Student: The target is RNA 2',3'-cyclic phosphodiesterase from Thermus thermophilus.

Target sequence: MRLFYAVFLPEEVRAALVEAQTKVRPFRGWKPVPPHQLHLTLLFLGERPEEELPDYLALGHRLARLEAPFRARLRGTGYFPNEGTPRVWFAKAEAEGFLRLAEGLRAGVEELLGEEAVRIPGWDKPFKPHITLARRKAPAPRVPPVLFGLEWPVEGFALVRSELKPKGPVYTVLEKFSLRGEHGREQAQGPGERPEGD

Starting nanobody sequence: EVQLVESGGGLVQPGGSLTLSCAASGSTLGIFYMAWYRQAPGKKRELVAGITSSGVTVYMDSVKGRFTISRDNAKNSVYLQMNSLRAEDTAVYYCAAYALLEEMSQYWGQGTLVTVSS

The predicted pose of the binder on its target:
Amino acid sequence: MRLFYAVFLPEEVRAALVEAQTKVRPFRGWKPVPPHQLHLTLLFLGERPEEELPDYLALGHRLARLEAPFRARLRGTGYFPNEGTPRVWFAKAEAEGFLRLAEGLRAGVEELLGEEAVRIPGWDKPFKPHITLARRKAPAPRVPPVLFGLEWPVEGFALVRSELKPKGPVYTVLEKFSLRGEHGREQAQGPGERPEGD
Amino acid sequence: EVQLVESGGGLVQPGGSLTLSCAASGSTLGIFYMAWYRQAPGKKRELVAGITSSGVTVYMDSVKGRFTISRDNAKNSVYLQMNSLRAEDTAVYYCAAYALLEEMSQYWGQGTLVTVSS
């Protein structure tokens, strides 16, 4: 099964990203990501044996018990690999919590797989938190930049199964992990500022 | 401790059906995944099917479309419906539960024998 860990977006954030995606309409060479598939990938696992599923579930639950909810911020747009060769158009997302989650997940997977972890596609690439908006499928000019003024609470992440179909990937959330830990929690700033799970 | 009790094994003809049951009891808090494994003589124990606490299922390729895992949360029970049985499905079937309290713990039933033979 093809697996990854991801943060999915609340409706108001998704709606802002969908509005930005309308900028690709004049340019037939850009294929927008379906709105329900908009996400921030924390860690890609590639194709994994079904027998490993309980290990990835336990890792997700363990990390969720340690990490507190945090706030994230949408920034402007950018391109992978760069503006000179724009193949992926994305929204920049920023939070220390994304870096902590990705690092914790990566360390857990390295503990589980040892040396085999380096065989996961893209394992040696630096983590750059982002939300893919569109992919270039044919020649097209760059999309006009978009700036966002949104922040949102990140209260959890998920383990997701990806299945490649003729119409593109189909995502299945295998488990959701609600952040309910103390690490990264803002210290008492005043009443009502502490994020709390149930 | 979690205790798992399997039932429903037996002798069946090729093309037949069986339903395996697994009842979980004891300290079931923190169970996040339950699965059926099987072990044929001279082979490694292998995953057959699994189900998450949210009800998402996984299957090994050789049983897809023939076997169905399900759960009843009210009864703390997991079921394996086995259809279109083949001689190669002959094995001892084990229920497993995975719980995360301080550390991950894995619990096993004692197994139930399934024999597919003419």

Tutor: The structures, and every verdict on whether a change strengthens, weakens or maintains binding, are computed rather than measured.

Student: Numbering sequentially along each chain, what happens when the binder takes Tyr33 to Leu, Tyr98 to Leu and Leu100 to Glu?

Tutor: Predicted affinity is far lower, so the starting design remains the reference, our best so far. Originally, both tyrosines rest against target Pro54, with Tyr33 also reaching Leu53 and Leu57, while binder Leu100 lies against target His61, Arg62 and Arg65. The variant cannot be placed reliably. Losing aromatic and nonpolar surface may be responsible, but no single change can be blamed.

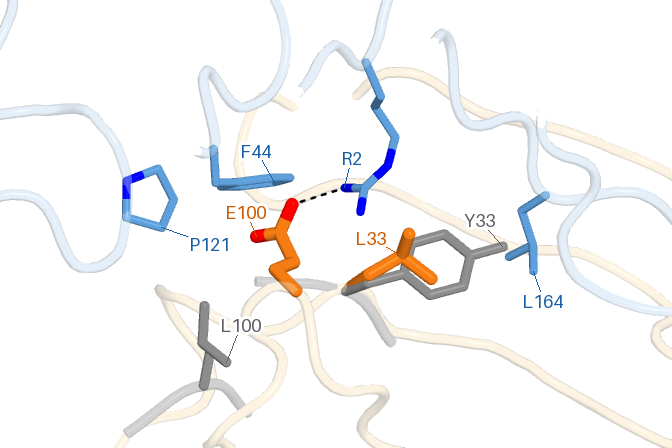
Binder Leu100 to Glu and Tyr33 to Leu, with the old binder overlaid on the new pose, old side chains gray, new ones orange, and target Arg2, Phe44, Pro121 and Leu164 blue. Throughout, dashed lines are the polar contacts of just the one model drawn; the description keeps to bonds found in a majority of the models.

Student: What about Leu29 to Phe with Val58 to Ile in the binder?

Tutor: The pair is predicted to be tolerated, ranking about level, and the reference stays. Binder position 29 has no lasting contact with either side chain. Ile58 meets target Met1 and Leu53 just as valine does, so its extra carbon seems to add little. Binder Leu47 loses touch with target Glu50.

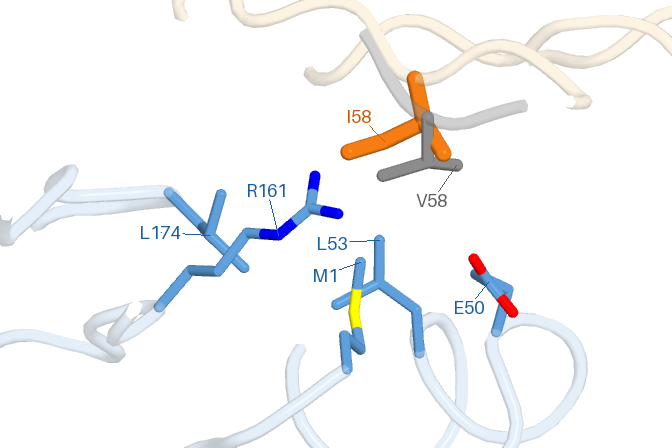
Binder Val58 to Ile, with target Met1, Glu50, Leu53, Arg161 and Leu174.

Student: And Val58 to Ile alongside Leu101 to Gly and Gln106 to Glu?

Tutor: Predicted affinity is essentially unchanged, and none is kept. Binder Ile58 adds target Leu174 to its neighbours, and position 106 stays unengaged. Binder Gly101 retains leucine's hydrogen bond to target Arg65, which uses the backbone and needs no side chain. Salt bridges appear from binder Lys64 and Glu102 to target Glu163 and Arg194, respectively, without evident benefit.

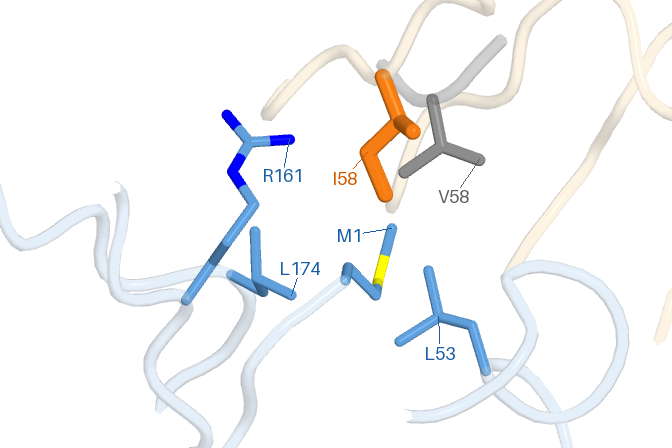
Binder Val58 to Ile beside target Met1, Leu53, Arg161 and Leu174.

Student: How do Phe32 to Val, Val56 to Arg and Leu101 to Trp fare?

Tutor: They are predicted to be severely damaging. In the reference, binder Phe32 spreads over target Pro54, Leu57, Ala58 and His61, Val56 touches target Leu174, and the Leu101 backbone bonds to target Arg65. No dependable pose emerges afterwards. Valine may cover the helix too poorly, or the bulky newcomers may not fit.

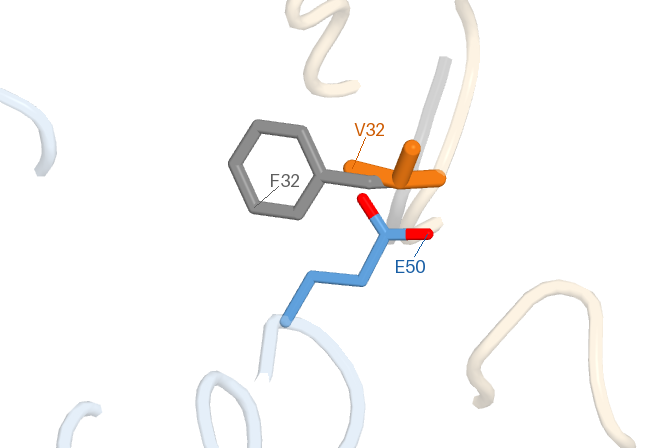
Binder Phe32 to Val, with the old binder overlaid on the new pose and target Glu50 drawn.

Student: What comes of Thr52 to Phe and Tyr98 to Trp?

Tutor: This trial ranks far lower than the reference. Binder Thr52 only grazes target Leu57 and Leu174 beforehand, and Tyr98 sits on target Pro54. Both replacements are larger, so crowding is plausible, though the new complex is too uncertain to show it.

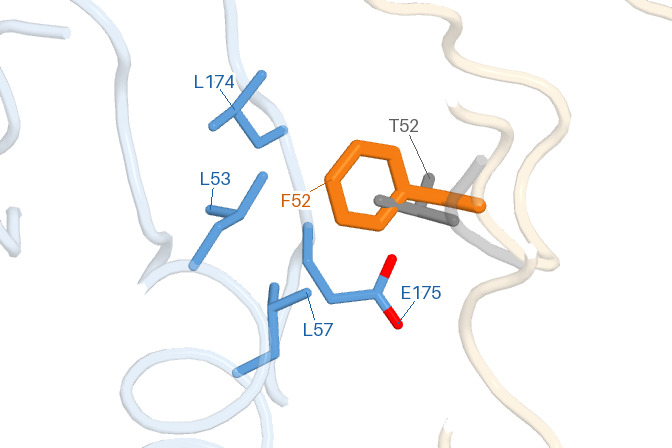
Binder Thr52 to Phe, with target Leu53, Leu57, Leu174 and Glu175.

Student: Suppose the changes are Val56 to Leu and Leu100 to Gly?

Tutor: That design is predicted to bind much more weakly and is set aside. Binder Val56 normally contacts target Leu174, while Leu100 covers target His61, Arg62 and Arg65. Glycine removes that side chain and may loosen the CDR3 loop, and leucine may be too large at 56. Without a trustworthy pose, both remain guesses.

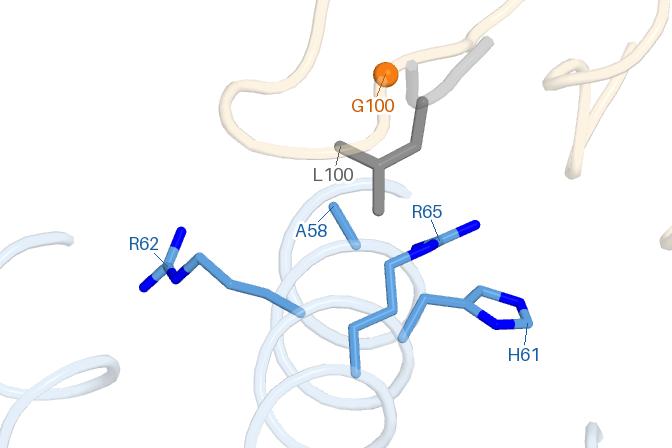
Binder Leu100 to Gly, with target Ala58, His61, Arg62 and Arg65.

Student: What about Val58 to Ile, Glu102 to Arg and Ser105 to Arg?

Tutor: The combination ranks slightly higher and becomes the reference. Binder residue 58 trades target Met1 for Leu174 while keeping Leu53, and binder Met104 gains contact with target Asp55. Positions 102 and 105 have no stable partner before or after. A more positive loop might suit the target's nearby acidic residues, but the contacts do not clearly explain the small gain.

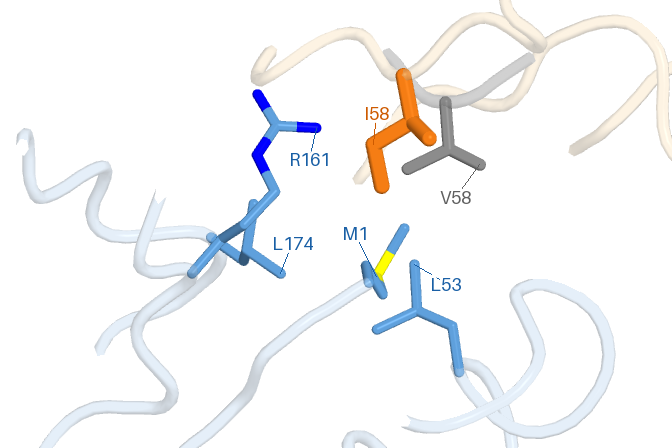
Binder Val58 to Ile among target Met1, Leu53, Arg161 and Leu174.

Student: From there, what do Ser54 to Ile and Ile58 to Val do?

Tutor: Predicted affinity is higher, making this the reference, with both arginines retained. Binder Ser54 hydrogen-bonds to target Glu175, whereas Ile54 lies against both Leu174 and Glu175. The restored Val58 returns to target Met1 and Leu53. Binder Thr52 settles against target Leu174 and Leu47 against target Glu51, although Met104 leaves target Asp55. Nonpolar coverage of the target strand may outweigh the lost hydrogen bond, but neither change is tested alone.

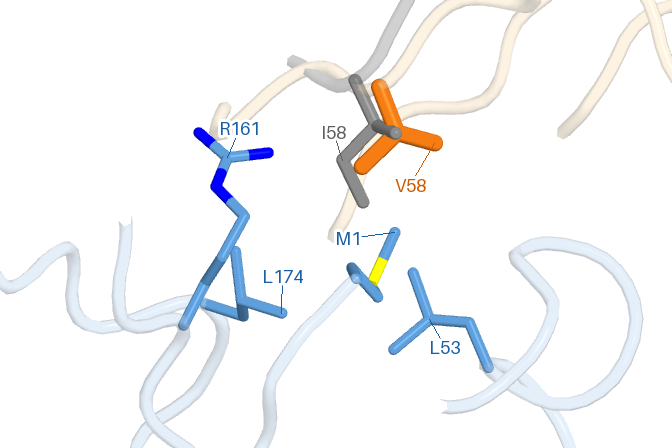
Binder Ile58 to Val, with target Met1, Leu53, Arg161 and Leu174.

Student: How does the binder respond to Gly55 to Asp and Met104 to Lys?

Tutor: It ranks slightly lower, so the reference holds. Binder Met104 touches target Pro54 and Ala58, but in this variant Lys104 finds no steady partner, and binder position 55 has none either way. Binder Arg105 gains a salt bridge to target Asp55, while Phe32 loses target Pro54 and Leu101 loses its bond to target Arg65. The losses may narrowly outweigh the gains.

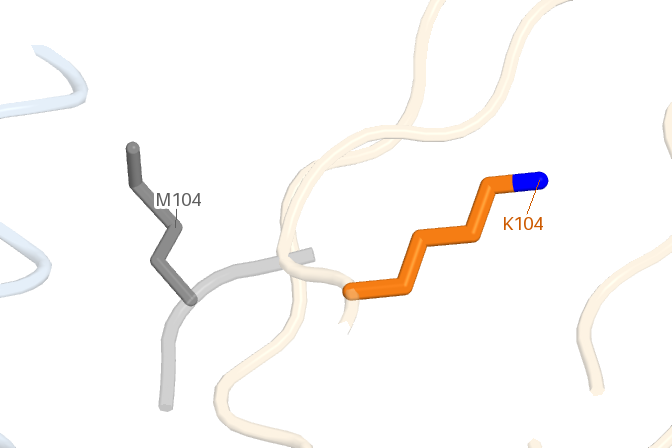
Binder Met104 to Lys, with the old binder overlaid on the new pose and no target residue near enough to draw.

Student: And Tyr33 to Ile with Ser53 to His?

Tutor: Predicted affinity is far lower, and both are dropped. In the reference, binder Tyr33 covers target Leu53, Pro54 and Leu57, and binder Ser53 hydrogen-bonds to target Glu175. The variant has no convincing bound arrangement. Isoleucine may be a poor substitute for a flat ring, and histidine may not fit where a small hydroxyl does.

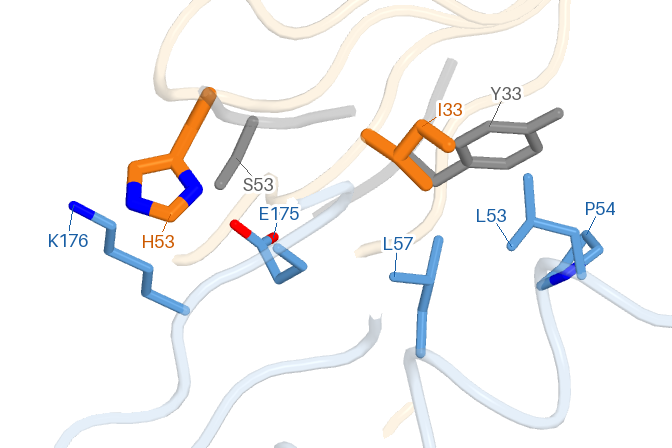
Binder Tyr33 to Ile and Ser53 to His, with target Leu53, Pro54, Leu57, Glu175 and Lys176.

Student: What happens with Val56 to Ala and Met104 to Lys?

Tutor: This design is predicted to bind more tightly and becomes the reference. Binder Lys104 gives up methionine's contact with target Pro54, keeps Ala58, and forms a salt bridge with Asp55. Binder Ala56 still touches target Leu174, while Ile54 reaches target Val173 and the Thr57 backbone bonds to target Arg161. The smaller alanine may let CDR2 sit closer. Since the same lysine also appears in a slightly poorer design, its value seems to depend on the accompanying change.

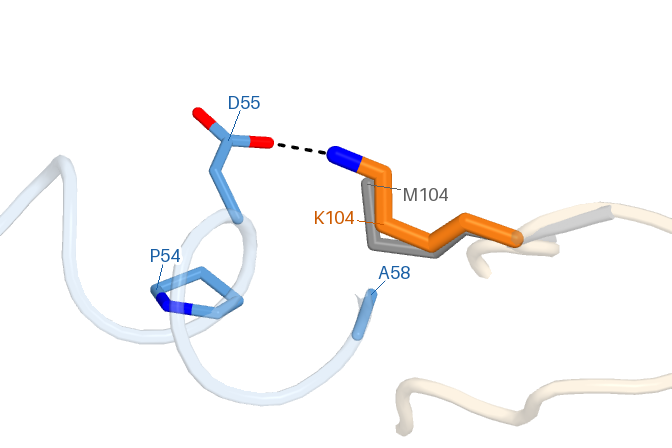
Binder Met104 to Lys, with target Pro54, Asp55 and Ala58.

Student: What about Ala56 to Asp and Thr57 to Tyr?

Tutor: Together they are predicted to be strongly damaging, and the reference stands. Binder Asp56 keeps contact with target Leu174 and gains a salt bridge to Arg161, and Tyr57 preserves the backbone bond to that arginine. Elsewhere, binder Phe32 slips off target Pro54 and Leu100 loses its packing against target Arg65. The contacts hardly explain so large a drop, though stripping water from a carboxylate beside a leucine could be costly.

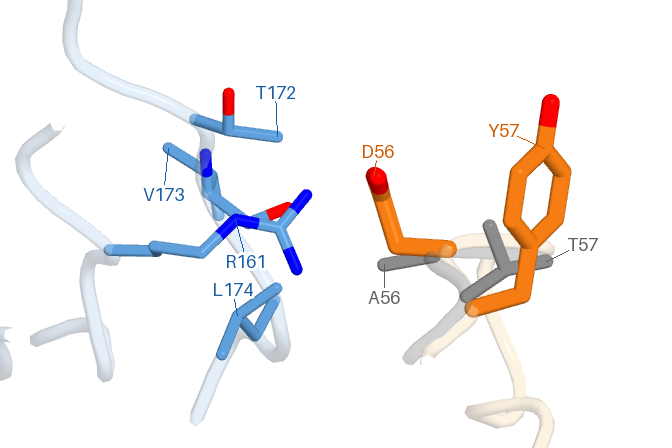
Binder Ala56 to Asp and Thr57 to Tyr, with target Arg161, Thr172, Val173 and Leu174.

Student: How do Val58 to Ile, Arg102 to Ala and Gln106 to Glu compare?

Tutor: They rank about the same as the reference and are not carried forward. Binder residue 58 swaps target Met1 for Glu50 and keeps Leu53, while positions 102 and 106 remain without regular partners. Binder Met60 gains target Glu50 and Glu51, and Leu100 gains target Ala58 but loses Arg62 and its bond to Arg65. These shifts may cancel out.

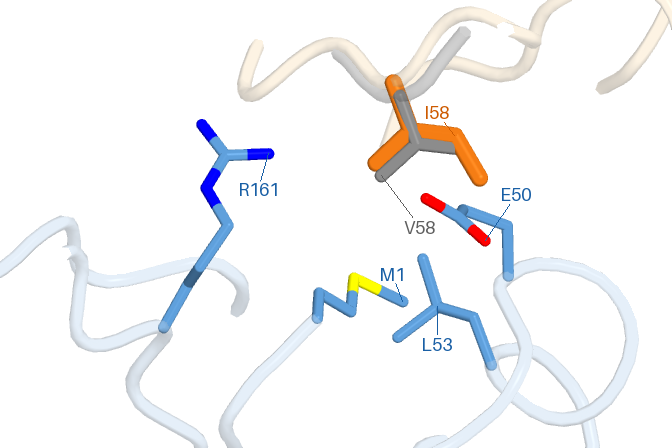
Binder Val58 to Ile, with target Met1, Glu50, Leu53 and Arg161.

Student: And binder Ser53 to Glu with Ile54 to Val?

Tutor: That variant is predicted to bind more weakly, leaving the reference in place. Binder Ser53 hydrogen-bonds to target Glu175; Glu53 makes a backbone bond to it but brings a negative charge alongside. Binder Val54 keeps target Glu175 while losing isoleucine's reach to Val173 and Leu174. Repulsion and reduced nonpolar contact could both contribute.

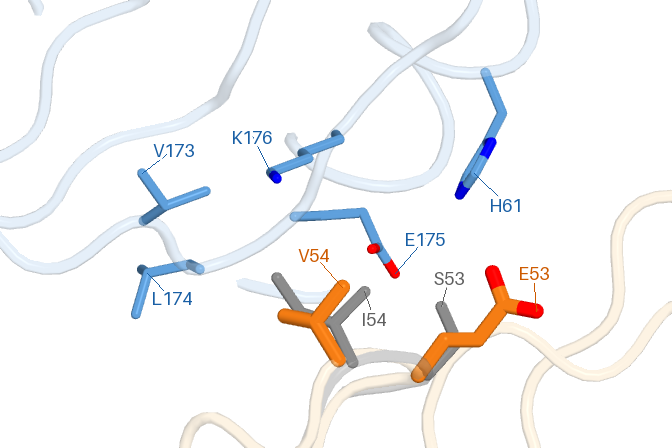
Binder Ile54 to Val and Ser53 to Glu, with target His61, Val173, Leu174, Glu175 and Lys176.

Student: What do Ala99 to Arg and Arg102 to Gly do?

Tutor: They are predicted to be tolerated, with no real gain, so the reference stays. Neither binder position engages the target consistently, before or after. Binder Phe32 loses target Pro54, Leu57 and Ala58, perhaps offset by Ile31 meeting target His61, Leu100 meeting target Leu57, and a backbone bond from Ser53 to target Glu175.

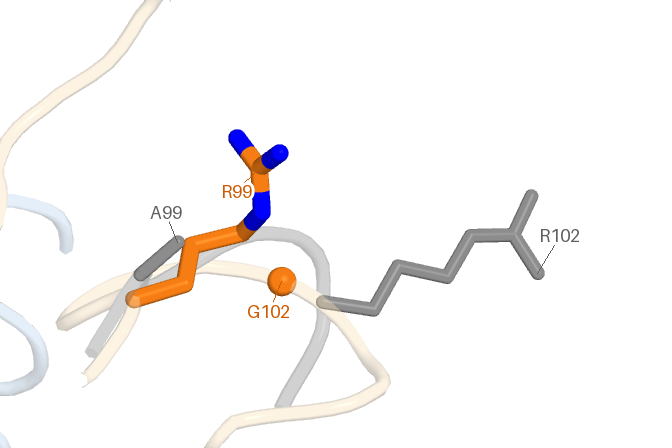
Binder Arg102 to Gly and Ala99 to Arg, with no target residue near enough to draw.

Student: Which design ranks highest overall?

Tutor: The one carrying Ser54 to Ile, Val56 to Ala, Glu102 to Arg, Met104 to Lys and Ser105 to Arg. Its predicted affinity is far higher than the starting design's, and its interface is modelled with confidence.

Its sequence: EVQLVESGGGLVQPGGSLTLSCAASGSTLGIFYMAWYRQAPGKKRELVAGITSIGATVYMDSVKGRFTISRDNAKNSVYLQMNSLRAEDTAVYYCAAYALLREKRQYWGQGTLVTVSS

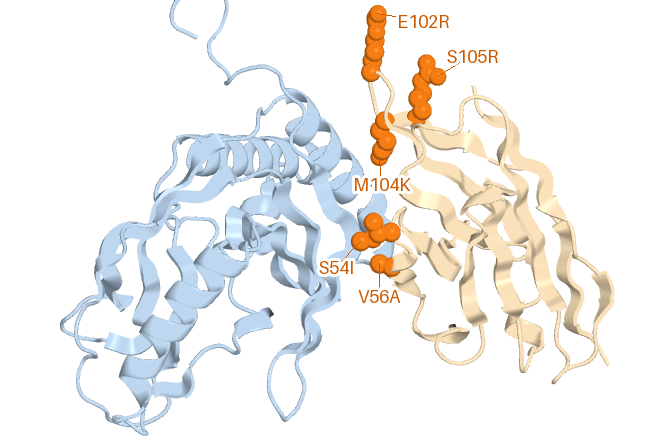
The whole final complex, with the target pale blue, the binder pale orange and side chains that differ from the start as orange spheres.

Student: So what does this target want from a binder?

Tutor: The predictions favor aromatic and nonpolar cover for the target's helical surface from Leu53 to Arg65, supplied by binder Phe32, Tyr33, Tyr98 and Leu100. Every trial replacing any of them ranks far lower, though always with other changes present. Along target Val173 to Glu175, they favor small polar side chains at binder 52 and 53, isoleucine at 54 and a small nonpolar residue at 56. With Ala56, binder Lys104 can pair with target Asp55. Binder 58 accepts valine or isoleucine, 101 contributes through its backbone, and 29, 99, 102 and 106 appear permissive.

The combined trials argue against bulk at binder 52, 53 or 56, and against acidic side chains facing target Leu174 or Glu175. An added salt bridge does not by itself mean higher predicted affinity, particularly when packing on the helix is lost.